User: An isoleucine sits in the middle of this helical site, with glutamates beside it. How does a small binder fit against it?

The target, phosphoribosyl-ATP pyrophosphatase from Pseudomonadota: MSELDELQQLIESKKDSDPSLSYTAKLFSQGIEEIQKKFGEESIELIIASNQDNKKNVINESADVLYHLLVLLSEKSVTLKEVISELERRSGMSGLEEKASRNK

The starting minibinder: SEEERRKKELIKSLVEFAMKRLKELKEQGVNVRRIAAALAELFVDLAKGLGQIETLEEIMREYEEELERLVNQ

This is the structural model for those sequences.
């Protein structure tokens, strides 16, 4: 089991925790709109950090983006394994074949 | 509708967050021109995906002068 799979399981376990004592439980109690907002905010921070010459900030904001992505996935009942499977499917195809196979 | 209002509020909240961060960076001496350009592209794509291009245009008109001051050093 990857470290990210373990992290998603920990995050999933927070759905039943006390929102006054757990940041992640608070996010789940506030629902999809707050989770979307936090993910967007951390994505903006990563864009900012990546335009500055500061590796520590890129690492920190990448961790925040990844964490909030996992929270969002859990709220939508999507597993990390499902996401990785889609990425593996794409890596076995050419760029043109891959775009043609996606429903857009 | 409630769904349309929610989409508008999401875009507005994120634009306000971005403008706040651009102002803070400018006060710290950062040239924010490139960062602002990248964020503008992100917001156009987000607004297109949500069917809220008109909403984004209205919000950006409110911030037009401030954004111009921030990106022109």
């Amino acid at each position: 089991m990857s470290e990210l799979d373990e992290l998603q399981q920990l995050i999933e376990s927070k759905k039943d925790s006390d929102p006054s004592l757990s940041y992640t439980a608070k996010l789940f109690s506030q629902g999809i709109e707050e989770i979307q907002k936090k993910f967007g905010e951390e994505s903006i921070e990563l864009i900012i950090a990546s335009n500055q010459d500061n590796k520590k900030n890129v690492i920190n904001e990448s961790a925040d983006v990844l964490y909030h992505l996992l929270v969002l996935l859990s709220e939508k009942s999507v597993t990390l394994k499902e996401v990785i499977s889609e990425l593996e499917r794409r890596s076995g195809m050419s760029g043109l074949e891959e775009k043609a196979s996606r429903n857009k | 509708s409630e769904e349309e209002r929610r989409k508008k509020e999401l875009i507005k909240s994120l634009v306000e967050f971005a403008m706040k961060r651009l102002k803070e960076l400018k006060e710290q001496g950062v040239n924010v021109r490139r960062i602002a350009a990248a964020l503008a592209e992100l917001f156009v794509d987000l607004a297109k995906g949500l069917g809220q291009i008109e909403t984004l245009e209205e919000i950006m008109r409110e911030y037009e002068e401030e954004l111009e001051r921030l990106v022109n050093q």

Reply: Every structure and binding outcome here is a computational prediction, not a measurement. That isoleucine is the target's I44, which forms a hydrophobic strip with I47 and I48.

On the binder's first helix, L14 lies against the target's G40, E41 and I44, F17 against E41, I44 and E45, and L25 against I48. Binder R6 forms a salt bridge with target E33, and binder R21 forms one with E45 while also touching I48. From the second helix, I35 meets the target's I48 and N51, and L39 covers I44 and I47.

User: What does R21N/F43V do to the binder?

Reply: Predicted affinity falls. The variant cannot be placed reliably on the target, so its contacts are unknown. Asparagine lacks the charge and reach that R21 uses at target E45, while binder F43 only grazes I44. The missing arginine is a plausible cause, but the changes are not separated. The starting sequence remains the working design.

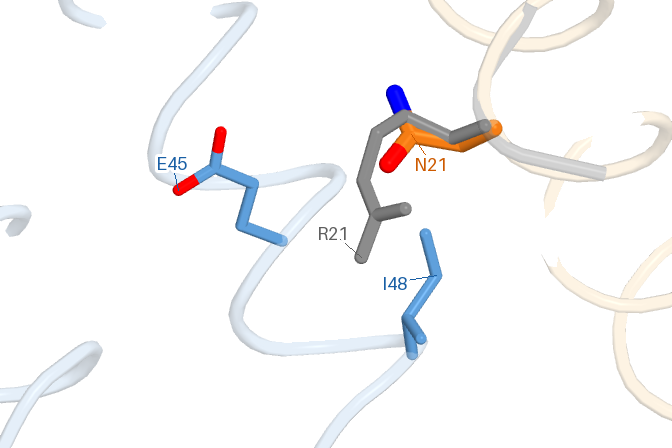
R21N beside target E45 and I48, with the old side chain gray, the new one orange and target residues blue. These views use one predicted model apiece and draw its polar contacts as dashes; the text goes by what most predictions agree on, which may be fewer bonds.

User: And F17Y/K48E?

Reply: This is a predicted gain, and both changes enter the working design. Y17 keeps the ring's contacts with target E41, I44 and E45, and its hydroxyl adds a hydrogen bond to E45. Binder position 48, in the second helix, makes no consistent contact either way. The new bond is an appealing explanation, though K48E may contribute.

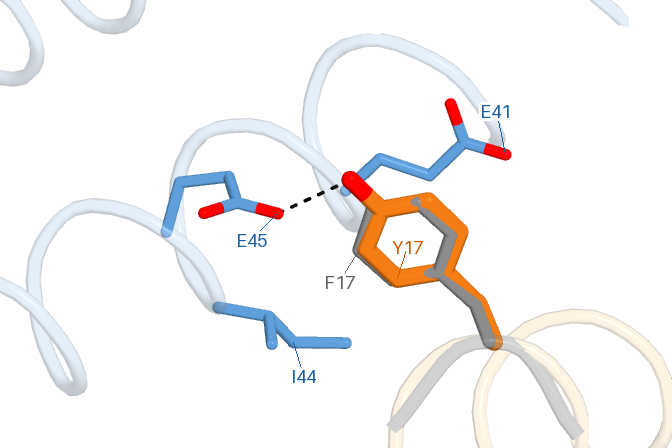
F17Y with target E41, I44 and E45.

User: What about Y17N/R21L?

Reply: The predicted loss is large, and no dependable bound arrangement emerges. The variant removes both the hydrogen bond of Y17 and the salt bridge of R21, which probably leaves target E45 without a good partner.

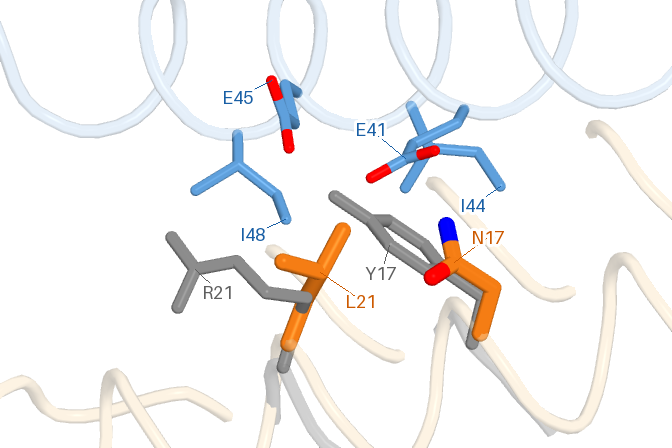
Y17N/R21L with target E41, I44, E45 and I48.

User: How does Y17L fare alone?

Reply: It is predicted to diminish binding sharply, and the binder's placement becomes uncertain. Leucine is hydrophobic but has neither a broad ring to lie across target E41, I44 and E45 nor a hydroxyl. Hydrophobicity alone seems insufficient here.

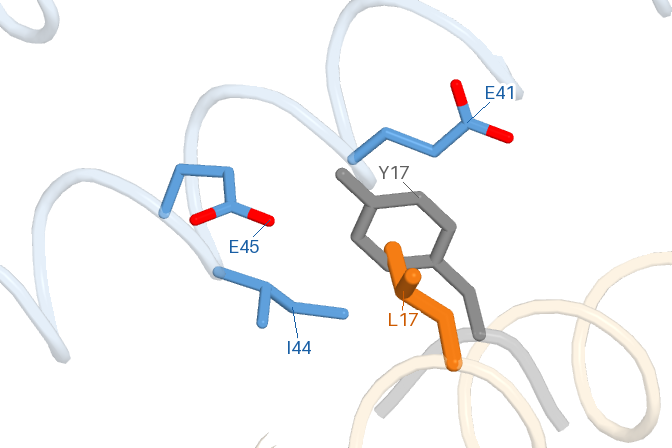
Y17L with target E41, I44 and E45.

User: What happens with S13M/A18E/I35F/L39I?

Reply: Predicted affinity falls steeply, with no trustworthy model of the complex. In the working design, S13 and A18 only brush target K37 and I44, while I35 and L39 sit on the hydrophobic strip. Putting a charge near I44 or reshaping the side chains on that strip could each be costly, so no single change can be blamed.

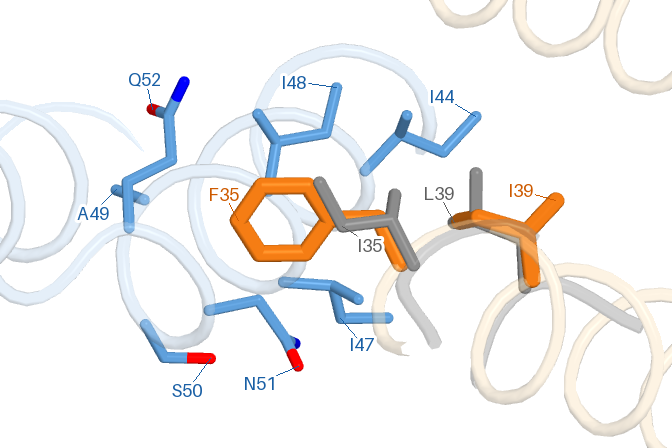
I35F/L39I, with the variant laid onto the earlier design's pose, near target I44, I47, I48, N51 and Q52.

User: Is there a difference with L14V?

Reply: Yes, a large predicted loss, and the docking is no longer reliable. L14 reaches target G40, E41 and I44. Glycine has no side chain, so a partner must extend toward the backbone to fill the space. Valine may be too short, and it is also less suited to a helix.

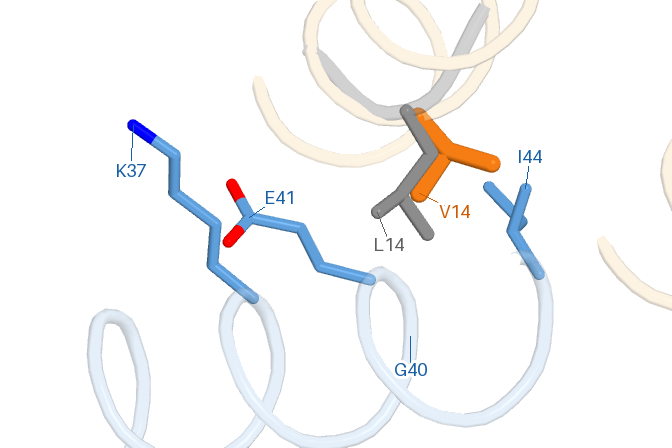
L14V with target K37, G40, E41 and I44.

User: What about I35L?

Reply: It is predicted to be very damaging. I35 rests against target I48 and N51, whereas the leucine variant finds no convincing position on the target. The two residues are the same size, so the position of the branch may matter, either for the interface or for the binder's own fold.

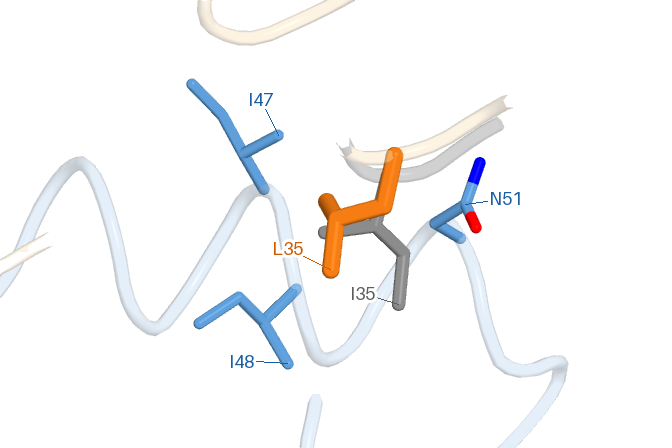
I35L with target I47, I48 and N51.

User: And L39M?

Reply: The predicted effect is strongly negative. L39 covers target I44 and I47, but methionine gives up both and touches I48. Binder R21 also stops lying against target E45. The longer, unbranched chain appears to fit the strip differently and disturb the neighboring contacts.

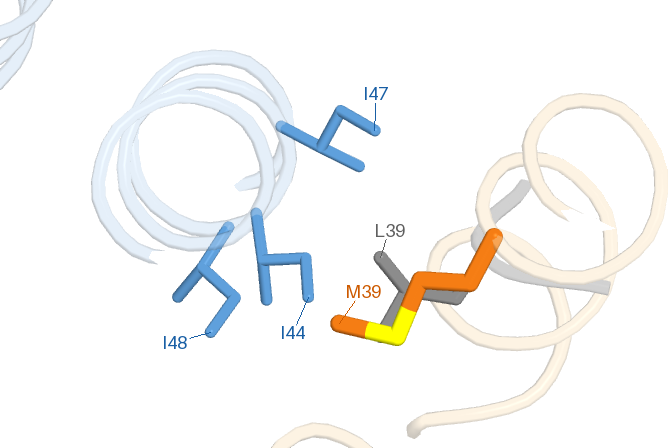
L39M with target I44, I47 and I48.

User: What does R21L do by itself?

Reply: Predicted affinity drops a long way. Leucine still touches target I48 but loses E45, salt bridge included. Binder A18 gains contact with I44 while Y17 loses it, suggesting that the helix settles differently without the charge pair.

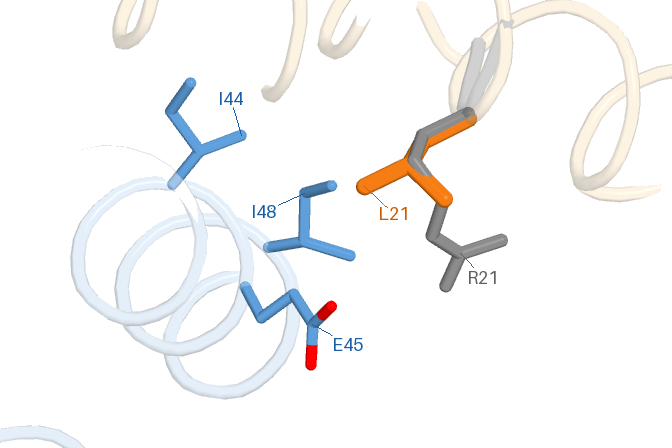
R21L with target I44, E45 and I48.

User: How does R21Q compare with the working design?

Reply: It gives a predicted loss, though a smaller one than leucine does. Glutamine also keeps target I48 and loses E45. A polar side chain may sit more comfortably beside the glutamate, but it cannot supply arginine's positive charge.

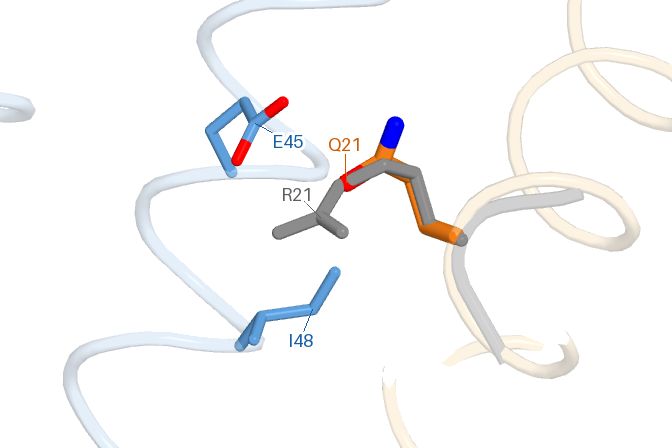
R21Q with target E45 and I48.

User: What about L42F, in the second helix?

Reply: It is predicted to boost binding and joins the working design. L42 only skims target I44 and I47, whereas the phenylalanine ring settles against S43 and I47. Binder A18 also comes into contact with I44. The larger side chain probably fills space that leucine leaves open.

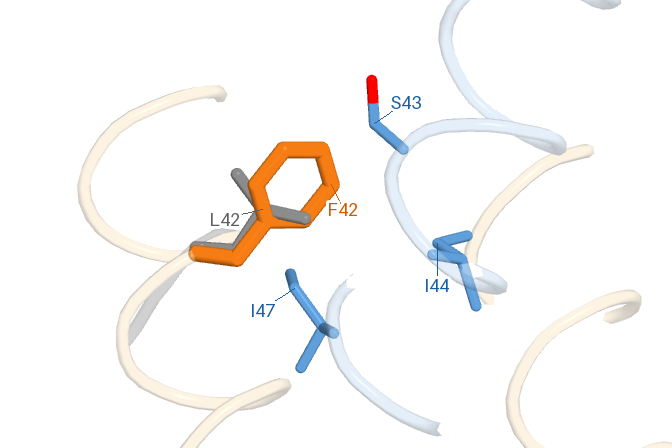
L42F with target S43, I44 and I47.

User: And L14R?

Reply: A large loss is predicted. Arginine keeps target G40, touches K37 and hydrogen bonds to its backbone, but abandons E41 and I44. Binder E9 gains a salt bridge with K37. The new polar contacts apparently cannot make up for fitting a long, charged side chain here and losing the contact with I44.

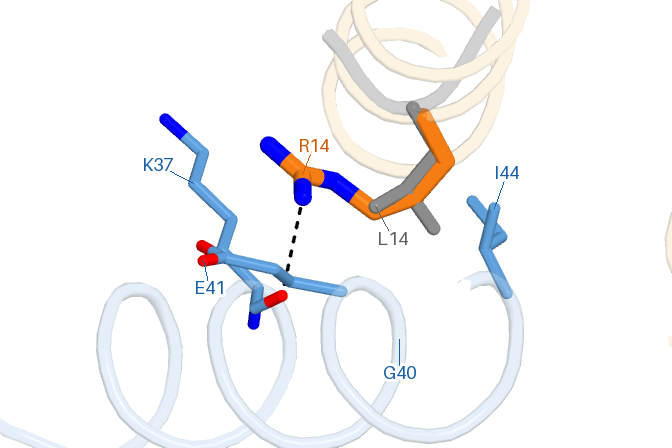
L14R with target K37, G40, E41 and I44.

User: What comes of S13E/A18Q/V30L/R34A?

Reply: The combination is predicted to diminish binding greatly. Binder position 13, loop position 30 and second-helix position 34 remain only marginally in touch with target K37, Q52 and N51, respectively. The clearest difference is that Q18 loses the contact A18 makes with I44. That spot may suit a small residue, but the change is not isolated.

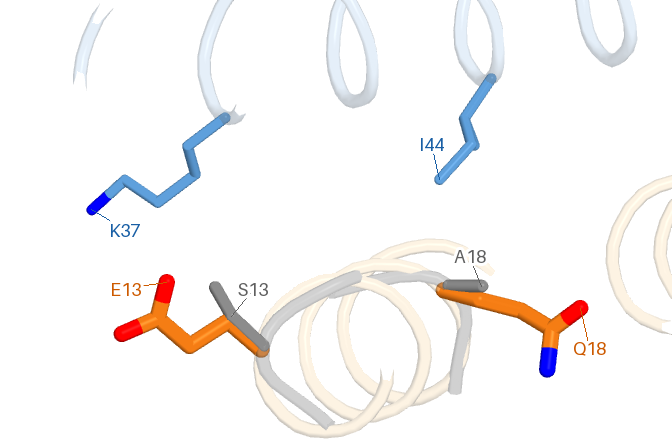
S13E/A18Q with target K37 and I44.

User: What about L14Q/D45A?

Reply: The pair is predicted to be tolerated, with essentially unchanged affinity, and is not carried forward. Q14 keeps target G40 and I44 and hydrogen bonds to the backbone of K37 and E41. Binder F42 and F43 gain contact with I44, while binder position 45 stays off the interface. Glutamine's similar reach to leucine may explain the result, although D45A could mask a cost.

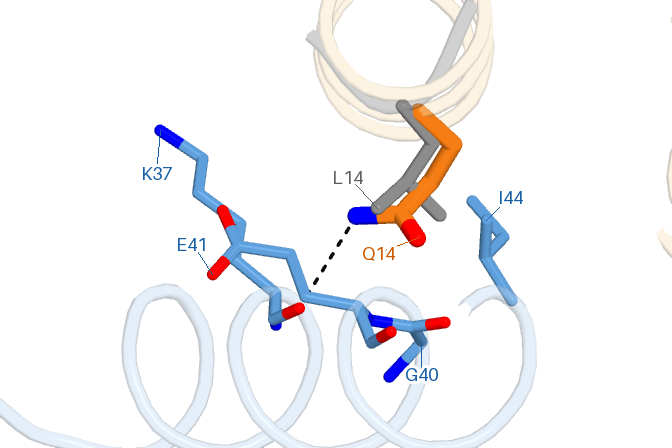
L14Q with target K37, G40, E41 and I44.

User: And K12R/S13Y/A38S/D45A?

Reply: Predicted affinity rises, and the whole set passes into the working design. Where S13 scarcely reaches target K37, Y13 lies along K37 and E41 and hydrogen bonds to E41. In the second helix, S38 turns alanine's faint contact with target N51 into a hydrogen bond. Binder positions 12 and 45 have no lasting contact before or after. The new hydroxyls plausibly help, but neither can be credited alone.

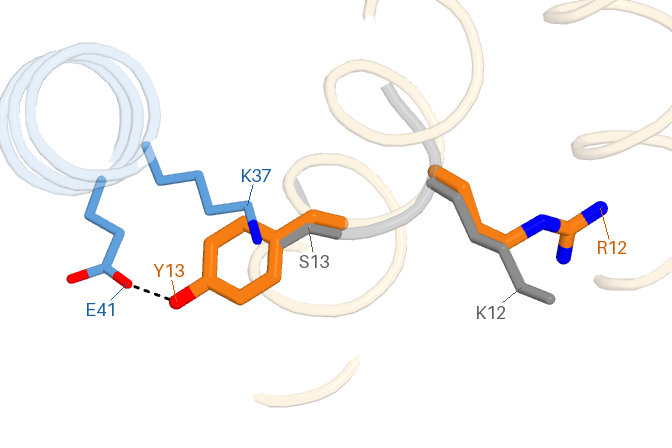
S13Y and K12R with target K37 and E41.

User: How does R6I/Y13E fare?

Reply: The predicted effect is negative. I6 still touches target E33 but cannot form the salt bridge, and E13 loses E41 and hardly reaches K37. Binder R5 now pairs with E33, but binder E2 and E9 also come close to that like charge. Binder L10 loses target K37, and F42 loses S43. Either change could be responsible, so neither is kept.

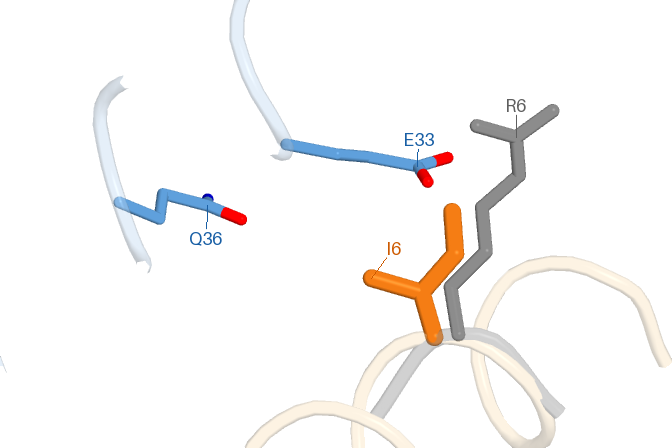
R6I with target E33 and Q36.

User: What about A18M/S38G/L39N/F42L?

Reply: It brings a large predicted loss. M18 loses target I44, G38 lacks the hydrogen bond to N51, and L42 keeps I47 but loses S43. N39 still meets I44 and I47, though it places a polar amide on a hydrophobic surface. Binder F43 gains contact with I44, seemingly too little to offset these differences, whose separate costs are unknown.

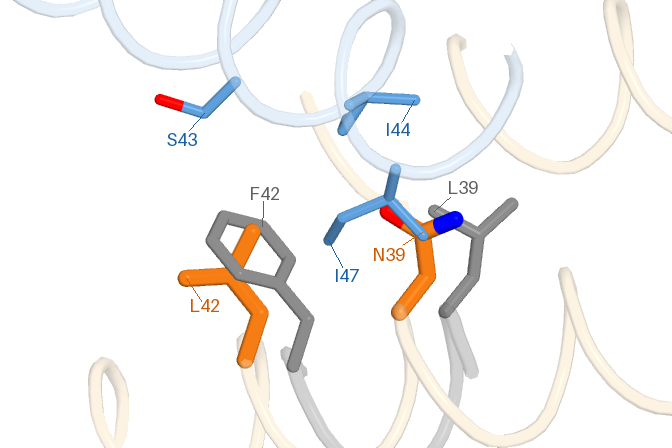
F42L and L39N with target S43, I44 and I47.

User: Which design comes out best overall?

Reply: The working design carrying K12R/S13Y/F17Y/A38S/L42F/D45A/K48E. Its predicted binding is far better than that of the start, and its interface is modelled with confidence.

Its sequence: SEEERRKKELIRYLVEYAMKRLKELKEQGVNVRRIAASLAEFFVALAEGLGQIETLEEIMREYEEELERLVNQ

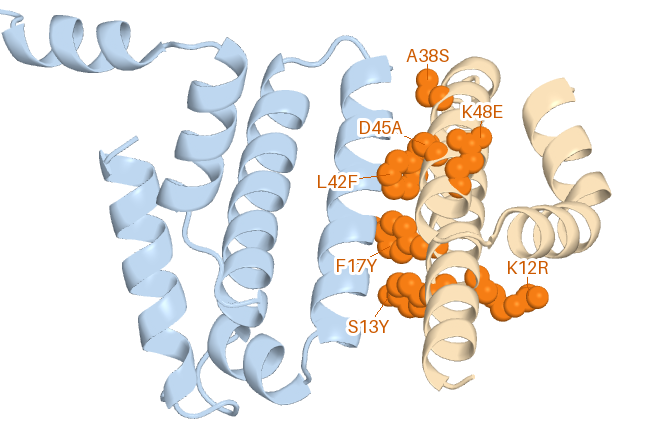
The whole final complex, with the target pale blue, the binder pale orange and side chains that differ from the start as orange spheres.

User: So what does this target want from a binder?

Reply: The predictions favor closely fitted hydrophobic side chains over the target's I44, I47 and I48. On the binder, that means isoleucine at 35, leucine at 39 and phenylalanine at 42, supported by L25 and probably a small residue at 18. Position 14 suits leucine against target G40 and I44, with glutamine tolerated alongside D45A.

Around that strip, they favor side chains that both cover the surface and meet its polar groups. Binder R21 and Y17 engage target E45, and each has support from single changes. Binder Y13 at target E41, S38 at N51 and R6 at E33 also belong to the favored design, though their evidence comes only from combined changes.

The changes to avoid are removing the charge at 21, replacing the ring at 17 with a smaller side chain, and putting valine or arginine at 14. Similar hydrophobic residues are not interchangeable either, since even I35L and L39M bring large predicted losses.